# Fitting a nanobody to a response regulator domain

The starting design is a 119-residue nanobody with no settled way of sitting on its target: the prediction finds no position for it that can be trusted. That target is a response regulatory domain-containing protein from Sulfobacillus thermosulfidooxidans, possibly just one domain of it. Every structure and binding outcome here comes from a prediction model, and none has been measured.

Target sequence: MAIPGLVLIAEPQLMLHDLWASQLNALGLAWELVDPVKTLTNSQISEAQWLLLDASFGLEQVPAWLRAYPSLHVIVMSWDKEIQDFLPSHDRLSFLNKSSLKNRAALTQIFSHTTTSSL

Starting nanobody: EVQLLESGGGLVQPGGSLRLSCAASGRTLSNFGLAWFRQAPGKERELVSEISPNGSTKYADSVKGRFTISRDNSKNTLYLQMNSLKPEDTAVYYCNALPFLLELLDNYWGQGTLVTVSS

The predicted pose of the binder on its target:
Amino acid sequence: MAIPGLVLIAEPQLMLHDLWASQLNALGLAWELVDPVKTLTNSQISEAQWLLLDASFGLEQVPAWLRAYPSLHVIVMSWDKEIQDFLPSHDRLSFLNKSSLKNRAALTQIFSHTTTSSL
Amino acid sequence: EVQLLESGGGLVQPGGSLRLSCAASGRTLSNFGLAWFRQAPGKERELVSEISPNGSTKYADSVKGRFTISRDNSKNTLYLQMNSLKPEDTAVYYCNALPFLLELLDNYWGQGTLVTVSS
Repeated sequence: MAIPGLVLIAEPQLMLHDLWASQLNALGLAWELVDPVKTLTNSQISEAQWLLLDASFGLEQVPAWLRAYPSLHVIVMSWDKEIQDFLPSHDRLSFLNKSSLKNRAALTQIFSHTTTSSL
Repeated sequence: EVQLLESGGGLVQPGGSLRLSCAASGRTLSNFGLAWFRQAPGKERELVSEISPNGSTKYADSVKGRFTISRDNSKNTLYLQMNSLKPEDTAVYYCNALPFLLELLDNYWGQGTLVTVSS
């Protein structure tokens, strides 16, 4: 299933960059590795639909980013499942446990949940 | 199945040095990507350094030039040499092992070793 859109990836582990590329390419998604603070604070994105944000970058700016970019979906990712318990409820905010990164079905579900067009 | 056990943490004054070790059992680590993460009180777990199976290394900007990651495959052990320690380096340090050759991402963690840097 192809899921159109640009995914911004904030991933601190270089060893995972090729794996993210492989998974997103298989889903038919365009992607870009970014420094999330620099990219989103400077308003340099034009058509990004998703931000995969490793929690180690800090989460305090996420509410402001969701407000500033009404079409952006933020997926907070972490090896630590407990991070999910600290996320506020928001229609465009979700959590990914990084142990699921190779699980193509889990990734498809996350990106399908944020893509609602059915025409 | 891999079990990881960190050691070498302790109390040290600013400017001091420590060497952390992570001993593995269950499987050899030669085909694993290995990393050190740390978690300071009230903060998310963050990547400190990683070393690939081929020996390539990467460091967080905050530790570059002060910390050295290494592995000894004959002893099935990962090391972190920490020099010029600062109070900001105070954290629980975790060993991480990531198999590149498995179909599922089986991420292994140690229990952690505490490093305290204080005057």

Residues are numbered sequentially along each chain, without an antibody numbering scheme. Each trial makes one or more substitutions in the running best and is compared with it.

## The CDR3 loop and target Lys102

True or false: L102D would outperform the starting design in predicted binding? True, and it becomes the running best. The nanobody now takes up a definite position, with the backbone of its Asp102, in CDR3, hydrogen bonding to the target's Lys102 (the shared number is a coincidence). Swapping a greasy leucine for a small acid near a lysine plausibly makes for a better electrostatic match. The modelled bond uses the backbone, though, so any help from the charge is an inference.

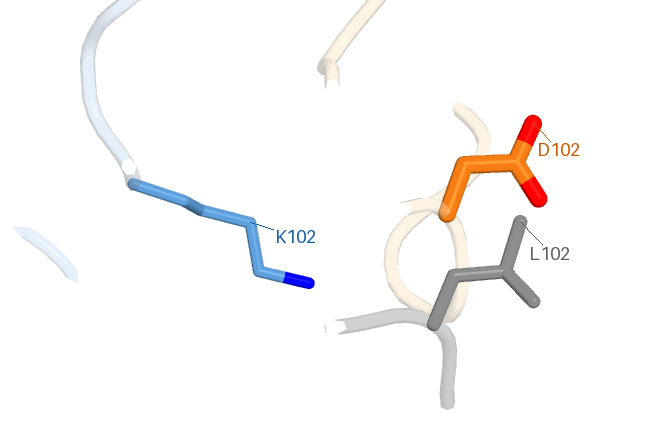
L102D beside target Lys102, with the old side chain in gray, the new one in orange and the target in blue. Throughout, dashed lines are the polar contacts of just the one model drawn; the text counts only contacts that most of the models share.

## CDR2 and the target's Pro12 to Met15 stretch

What is the verdict on E50I? Strongly detrimental to predicted binding, so the running best stands. The binder's Glu50 lies against target Gln13, Leu14 and Met15 and hydrogen bonds to the backbone of the latter two. With isoleucine, the model can no longer place the nanobody reliably. Leucine and methionine may look like an invitation to a hydrophobic partner, but their backbone is polar, and an isoleucine side chain cannot hydrogen bond to it.

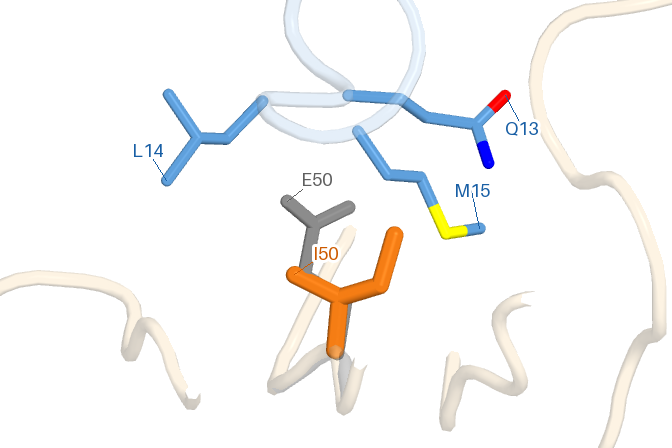
E50I laid onto the earlier pose, with target Gln13, Leu14 and Met15.

Could K58N weaken the interaction? Unlikely: it is predicted to strengthen it greatly, and it is carried forward. The contacts do not explain the gain, since the binder's Lys58 and Asn58 both hydrogen bond to the backbone of target Pro12 and rest against Leu14. Perhaps the shorter, uncharged asparagine does the same job with less flexibility to give up.

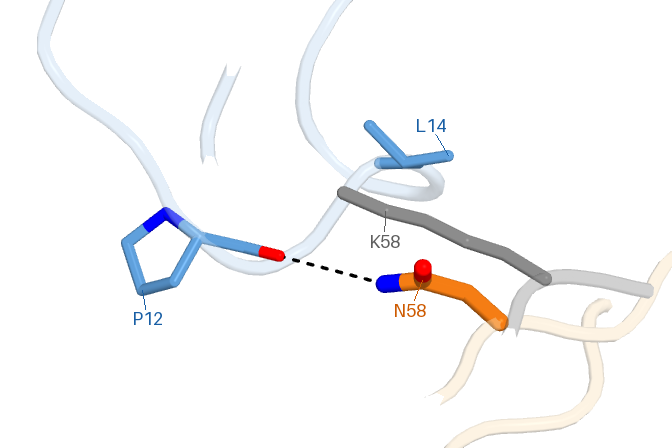
K58N with target Pro12 and Leu14.

Is S52L affinity-enhancing, affinity-reducing or neutral? Affinity-reducing, in the prediction, and it is dropped. The binder's Ser52 only grazes target Met15, whereas leucine packs against it, and Glu50 picks up contact with target Leu14. But over in CDR3, Leu98 loses target Trp79 and Phe100 loses target Leu16. The extra bulk seems to improve the local fit at the expense of the neighbouring loop.

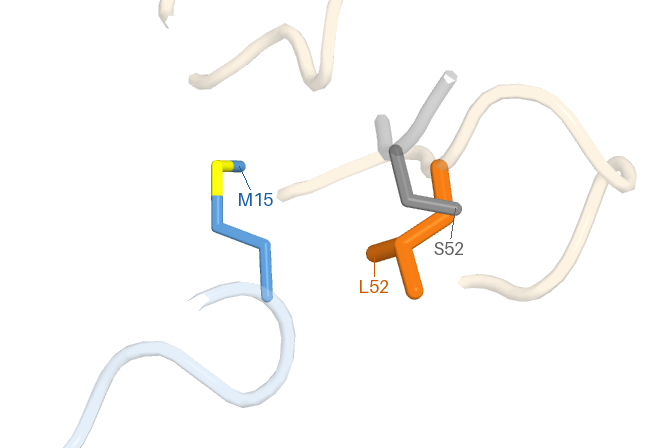
S52L with target Met15.

## Side positions in CDR3 and CDR2

Does L104E do anything to binding at all? Not really: the prediction is about level, and the running best keeps its leucine. Neither Leu104 nor Glu104 in CDR3 makes lasting contact with the target, which probably explains why so large a change in chemistry passes unnoticed.

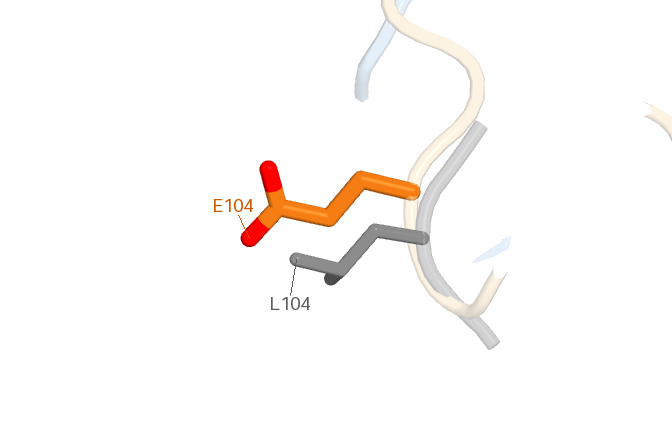
L104E, with no target residue near enough to draw.

True or false: S56T would beat the running best? False, the two are predicted to roughly tie, and Ser56 stays. This CDR2 position has no steady partner on the target with either side chain, so threonine's extra methyl group has little to act on.

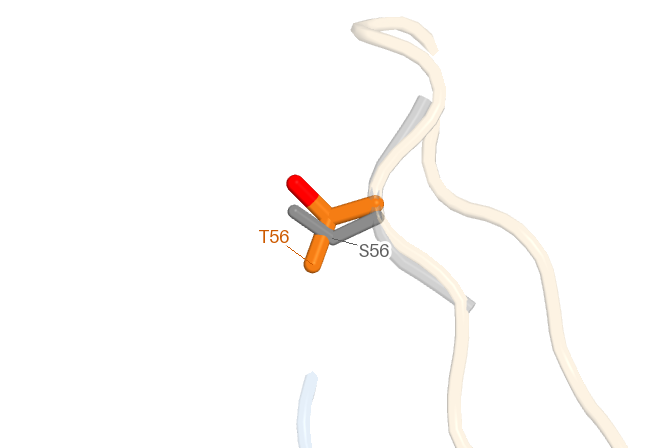
S56T, with no target residue within drawing range.

## CDR3, CDR1 and the surface from Met15 to Trp79

How does L98E fare? It is predicted to be detrimental and is not kept. The binder's Leu98 nestles against target Met15, Leu16 and Trp79, a largely nonpolar group. Glutamate gives these up for a salt bridge with target Lys102. The binder's backbone hydrogen bond to that lysine shifts from Phe100 to Pro99, and its Leu105 comes away from target Trp79 and Leu101. The new charge pair apparently cannot pay for so much lost hydrophobic packing.

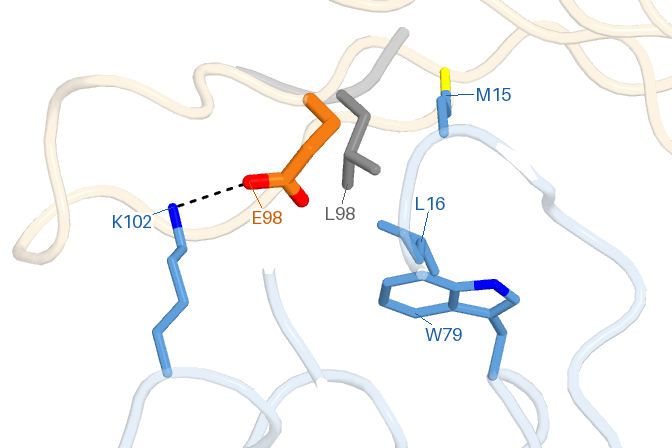
L98E with target Met15, Leu16, Trp79 and Lys102.

Could L98I weaken the interaction? Yes, the model expects it to, and Leu98 stays. Isoleucine still reaches target Met15 and Trp79 but misses Leu16. Elsewhere, the binder's Leu105 gains contact with target Ser99, while Asn58 loses its hydrogen bond to the backbone of target Pro12. Isoleucine is as greasy as leucine but branches closer to the backbone, so shape seems to matter here as well as hydrophobicity.

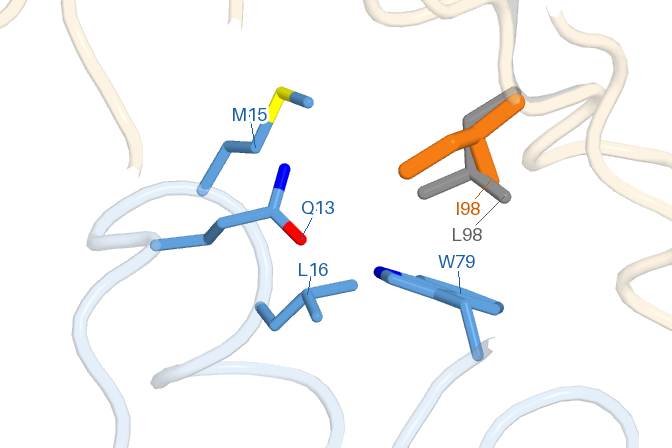
L98I with target Gln13, Met15, Leu16 and Trp79.

Would L29V + F100I + E103D + L104E enhance affinity, reduce it or leave it alone? The set is predicted to enhance it, and all four substitutions enter the running best. The clearest change is at binder position 100, where phenylalanine lies on target Met15 and Leu16, and isoleucine lies on Leu19 instead. The backbone hydrogen bond to target Lys102 survives, while the binder's Leu98 lets go of Met15.

Binder position 103 only brushes target Lys102 as either acid, and positions 29, in CDR1, and 104 have no steady contact before or after. It is tempting to credit Ile100, since an aliphatic side chain suits a leucine on a helix. But only L104E has been tried alone, with no clear effect, so the gain belongs to the group.

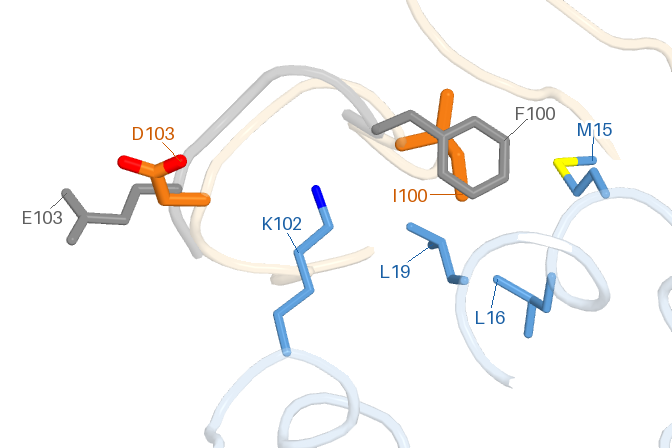
F100I and E103D with target Met15, Leu16, Leu19 and Lys102.

Does G33E make any difference to binding? Yes, it is predicted to weaken it sharply, and it is discarded. The binder's Gly33, in CDR1, is just within reach of target Met15. Glutamate presses against that methionine, but Ile100 loses target Leu19 and Leu105 loses target Leu101. As with S52L, a bigger side chain beside Met15 comes with poorer CDR3 packing, which suggests there is little room to spare. A charge next to a nonpolar side chain may add to the cost.

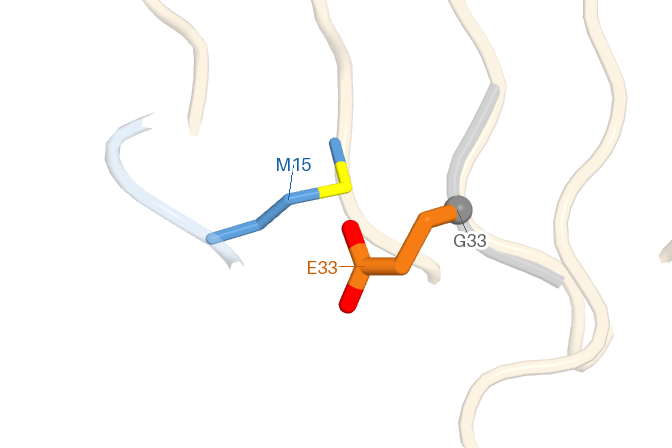
G33E with target Met15.

## Across the CDR2 and CDR3 contacts

True or false: E50V + L98V + I100W + D103E would outperform the running best? False, it is predicted to do far worse and is set aside. The model finds no dependable arrangement for the pair. Before the change, the binder's Glu50 hydrogen bonds to target Gln13 and the Leu14 and Met15 backbone, Leu98 rests on Trp79, Ile100 rests on Leu19, and Asp103 skims Lys102. The blame cannot be divided, although valine at 50 resembles the isoleucine that was enough on its own to unseat an earlier design.

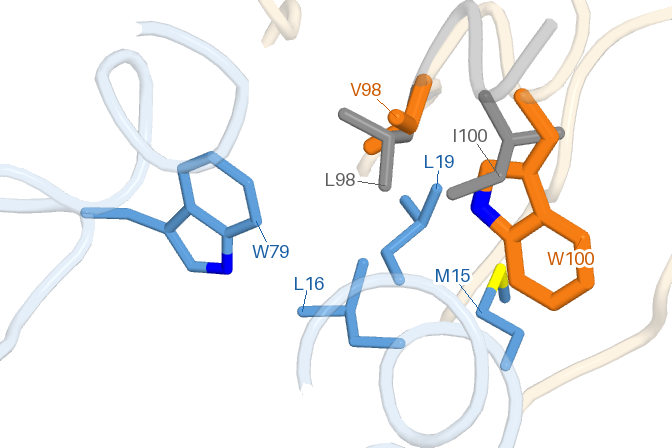
I100W and L98V laid onto the earlier pose, with target Met15, Leu16, Leu19 and Trp79.

What is the verdict on L105P? Detrimental, by the prediction, so Leu105 remains. This CDR3 leucine spans target Trp79, Ser99, Leu101 and Lys102, whereas proline manages only a glancing touch on Lys102. The backbone bonding to that lysine also changes, with the binder's Ile100 letting go and Pro99 and Glu104 stepping in. Proline has less reach and restricts the backbone, so it probably both uncovers the patch and reshapes the loop.

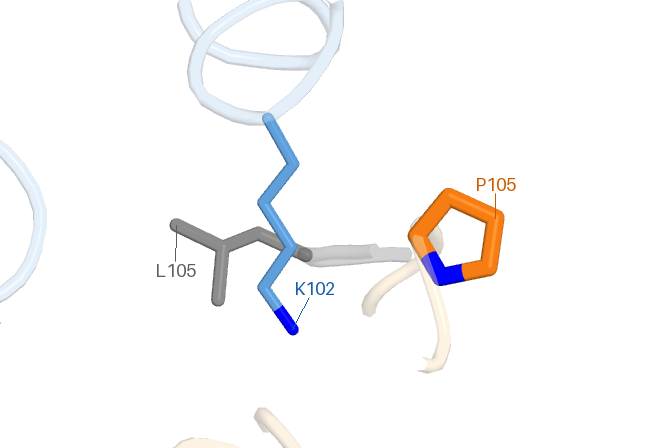
L105P with target Lys102, the old binder laid onto the new pose.

Could N58F weaken the interaction? Yes, it is expected to weaken it a great deal, and Asn58 is retained. In the running best, the binder's Asn58 simply packs against target Leu14, and phenylalanine does too. The differences lie around it: framework Leu47 loses target Pro12 and Gln13, and Glu50 loses its hydrogen bond to Gln13.

New contacts appear, from binder Glu50 to target Leu14, Leu98 to Leu16, and Asn96 to Gln13 by a hydrogen bond, but they evidently do not compensate. The rigid ring may shift how the nanobody sits on this target loop.

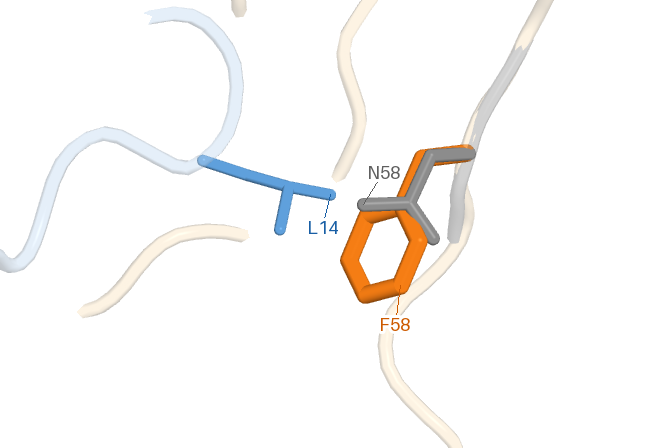
N58F with target Leu14, the old binder laid onto the new pose.

Does I100T count as affinity-enhancing, affinity-reducing or neutral? Strongly affinity-reducing in the model, and Ile100 stays. Threonine loses both the packing on target Leu19 and the backbone hydrogen bond to Lys102, which it now barely reaches. The binder's Glu50 also gives up its hydrogen bond to target Gln13 while gaining contact with Leu14. Threonine branches like isoleucine but is smaller and polar, so this position appears to need a substantial nonpolar side chain.

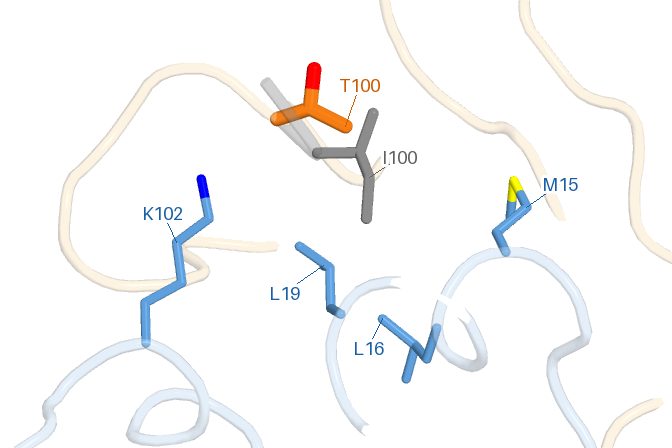
I100T with target Met15, Leu16, Leu19 and Lys102.

Does E50W + N58M + D102E + D103W change binding at all? Yes, predicted binding falls steeply, and none of the four is kept. The nanobody has no reliable placement, so there are no new contacts to read. The set replaces the binder's hydrogen-bonding Glu50, the Asn58 beside target Leu14, and both aspartates near target Lys102. Every replacement is larger, so crowding is plausible, as is the loss of the Glu50 bonds, but no single substitution is isolated.

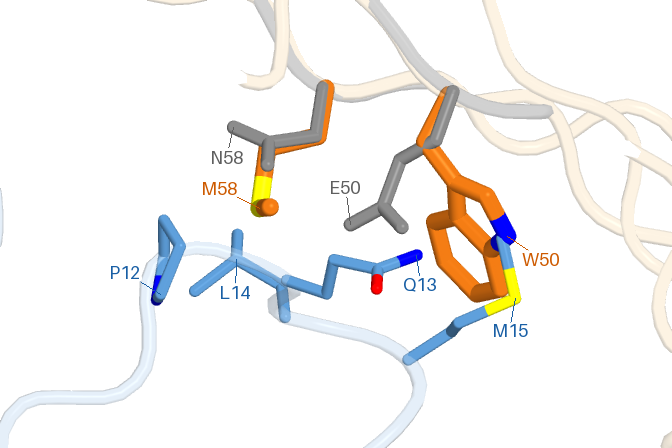
E50W and N58M laid onto the earlier pose, with target Pro12, Gln13, Leu14 and Met15.

True or false: E50F would bind better than the running best? False, it is predicted to be far worse and is rejected. Once more, the model cannot settle on a binding position. Phenylalanine could in principle pack on target Gln13 and Met15 as the binder's Glu50 does, but it cannot replace the hydrogen bonds to Gln13 and the Leu14 and Met15 backbone. Every variant that removes this glutamate loses its footing, which points to those bonds as an anchor, although no polar replacement has been tried.

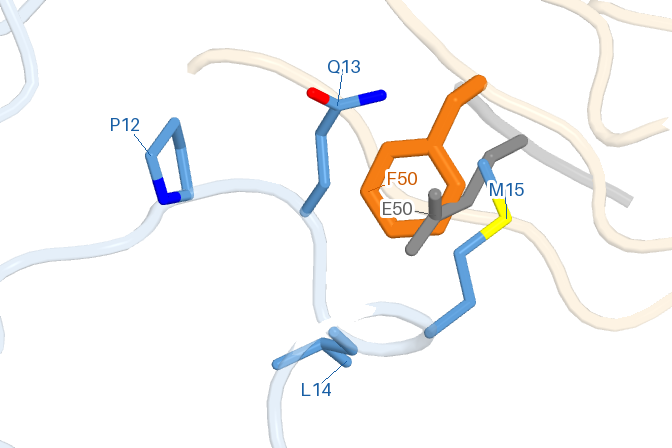
E50F with target Pro12, Gln13, Leu14 and Met15.

## The whole interface

The best design overall carries L29V + K58N + F100I + L102D + E103D + L104E. Its predicted binding is far better than that of the start, and the modelled interface is moderately confident.

Final nanobody: EVQLLESGGGLVQPGGSLRLSCAASGRTVSNFGLAWFRQAPGKERELVSEISPNGSTNYADSVKGRFTISRDNSKNTLYLQMNSLKPEDTAVYYCNALPILDDELDNYWGQGTLVTVSS

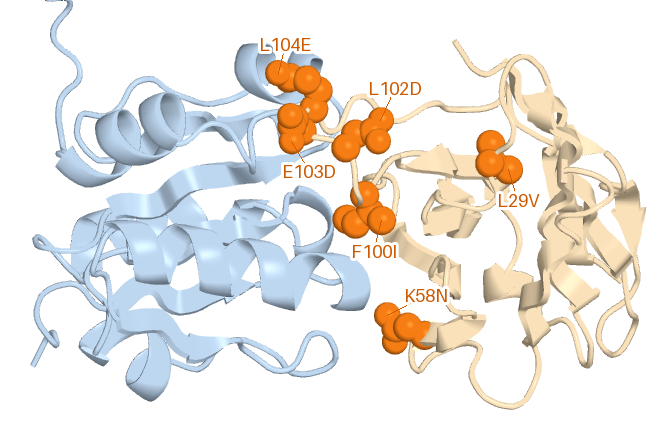
The final complex, with the target in pale blue, the binder in pale orange and the side chains that differ from the start as orange spheres.

Along the target's Pro12 to Met15 stretch, the predictions favor a binder that offers hydrogen bonds, above all through Glu50. Beside it, a compact, neutral Asn58 rests on target Leu14 and does better than lysine or phenylalanine. Framework Leu47 covers target Pro12 and Gln13, Phe37 adds to the cover on Gln13, and Glu44 meets target Ala55 farther off.

In CDR3, the predictions favor well-fitted aliphatic side chains: Leu98 on target Trp79, Ile100 on Leu19, and Leu105 across Trp79, Ser99, Leu101 and Lys102. The binder's Asn107 and Trp109 also lie against Trp79. Target Lys102 is held by backbone hydrogen bonds from Ile100 and Asp102, with aspartate preferred to leucine at binder position 102. Positions 56 and 104 tolerate the changes tried.

The predictions argue against a hydrophobic residue at binder position 50, added bulk at 33 or 52, an aromatic ring at 58, glutamate or isoleucine at 98, threonine at 100 and proline at 105. On this target, a new contact tends to be a poor trade when it disturbs the hydrogen bonds of Glu50 or the packing of CDR3.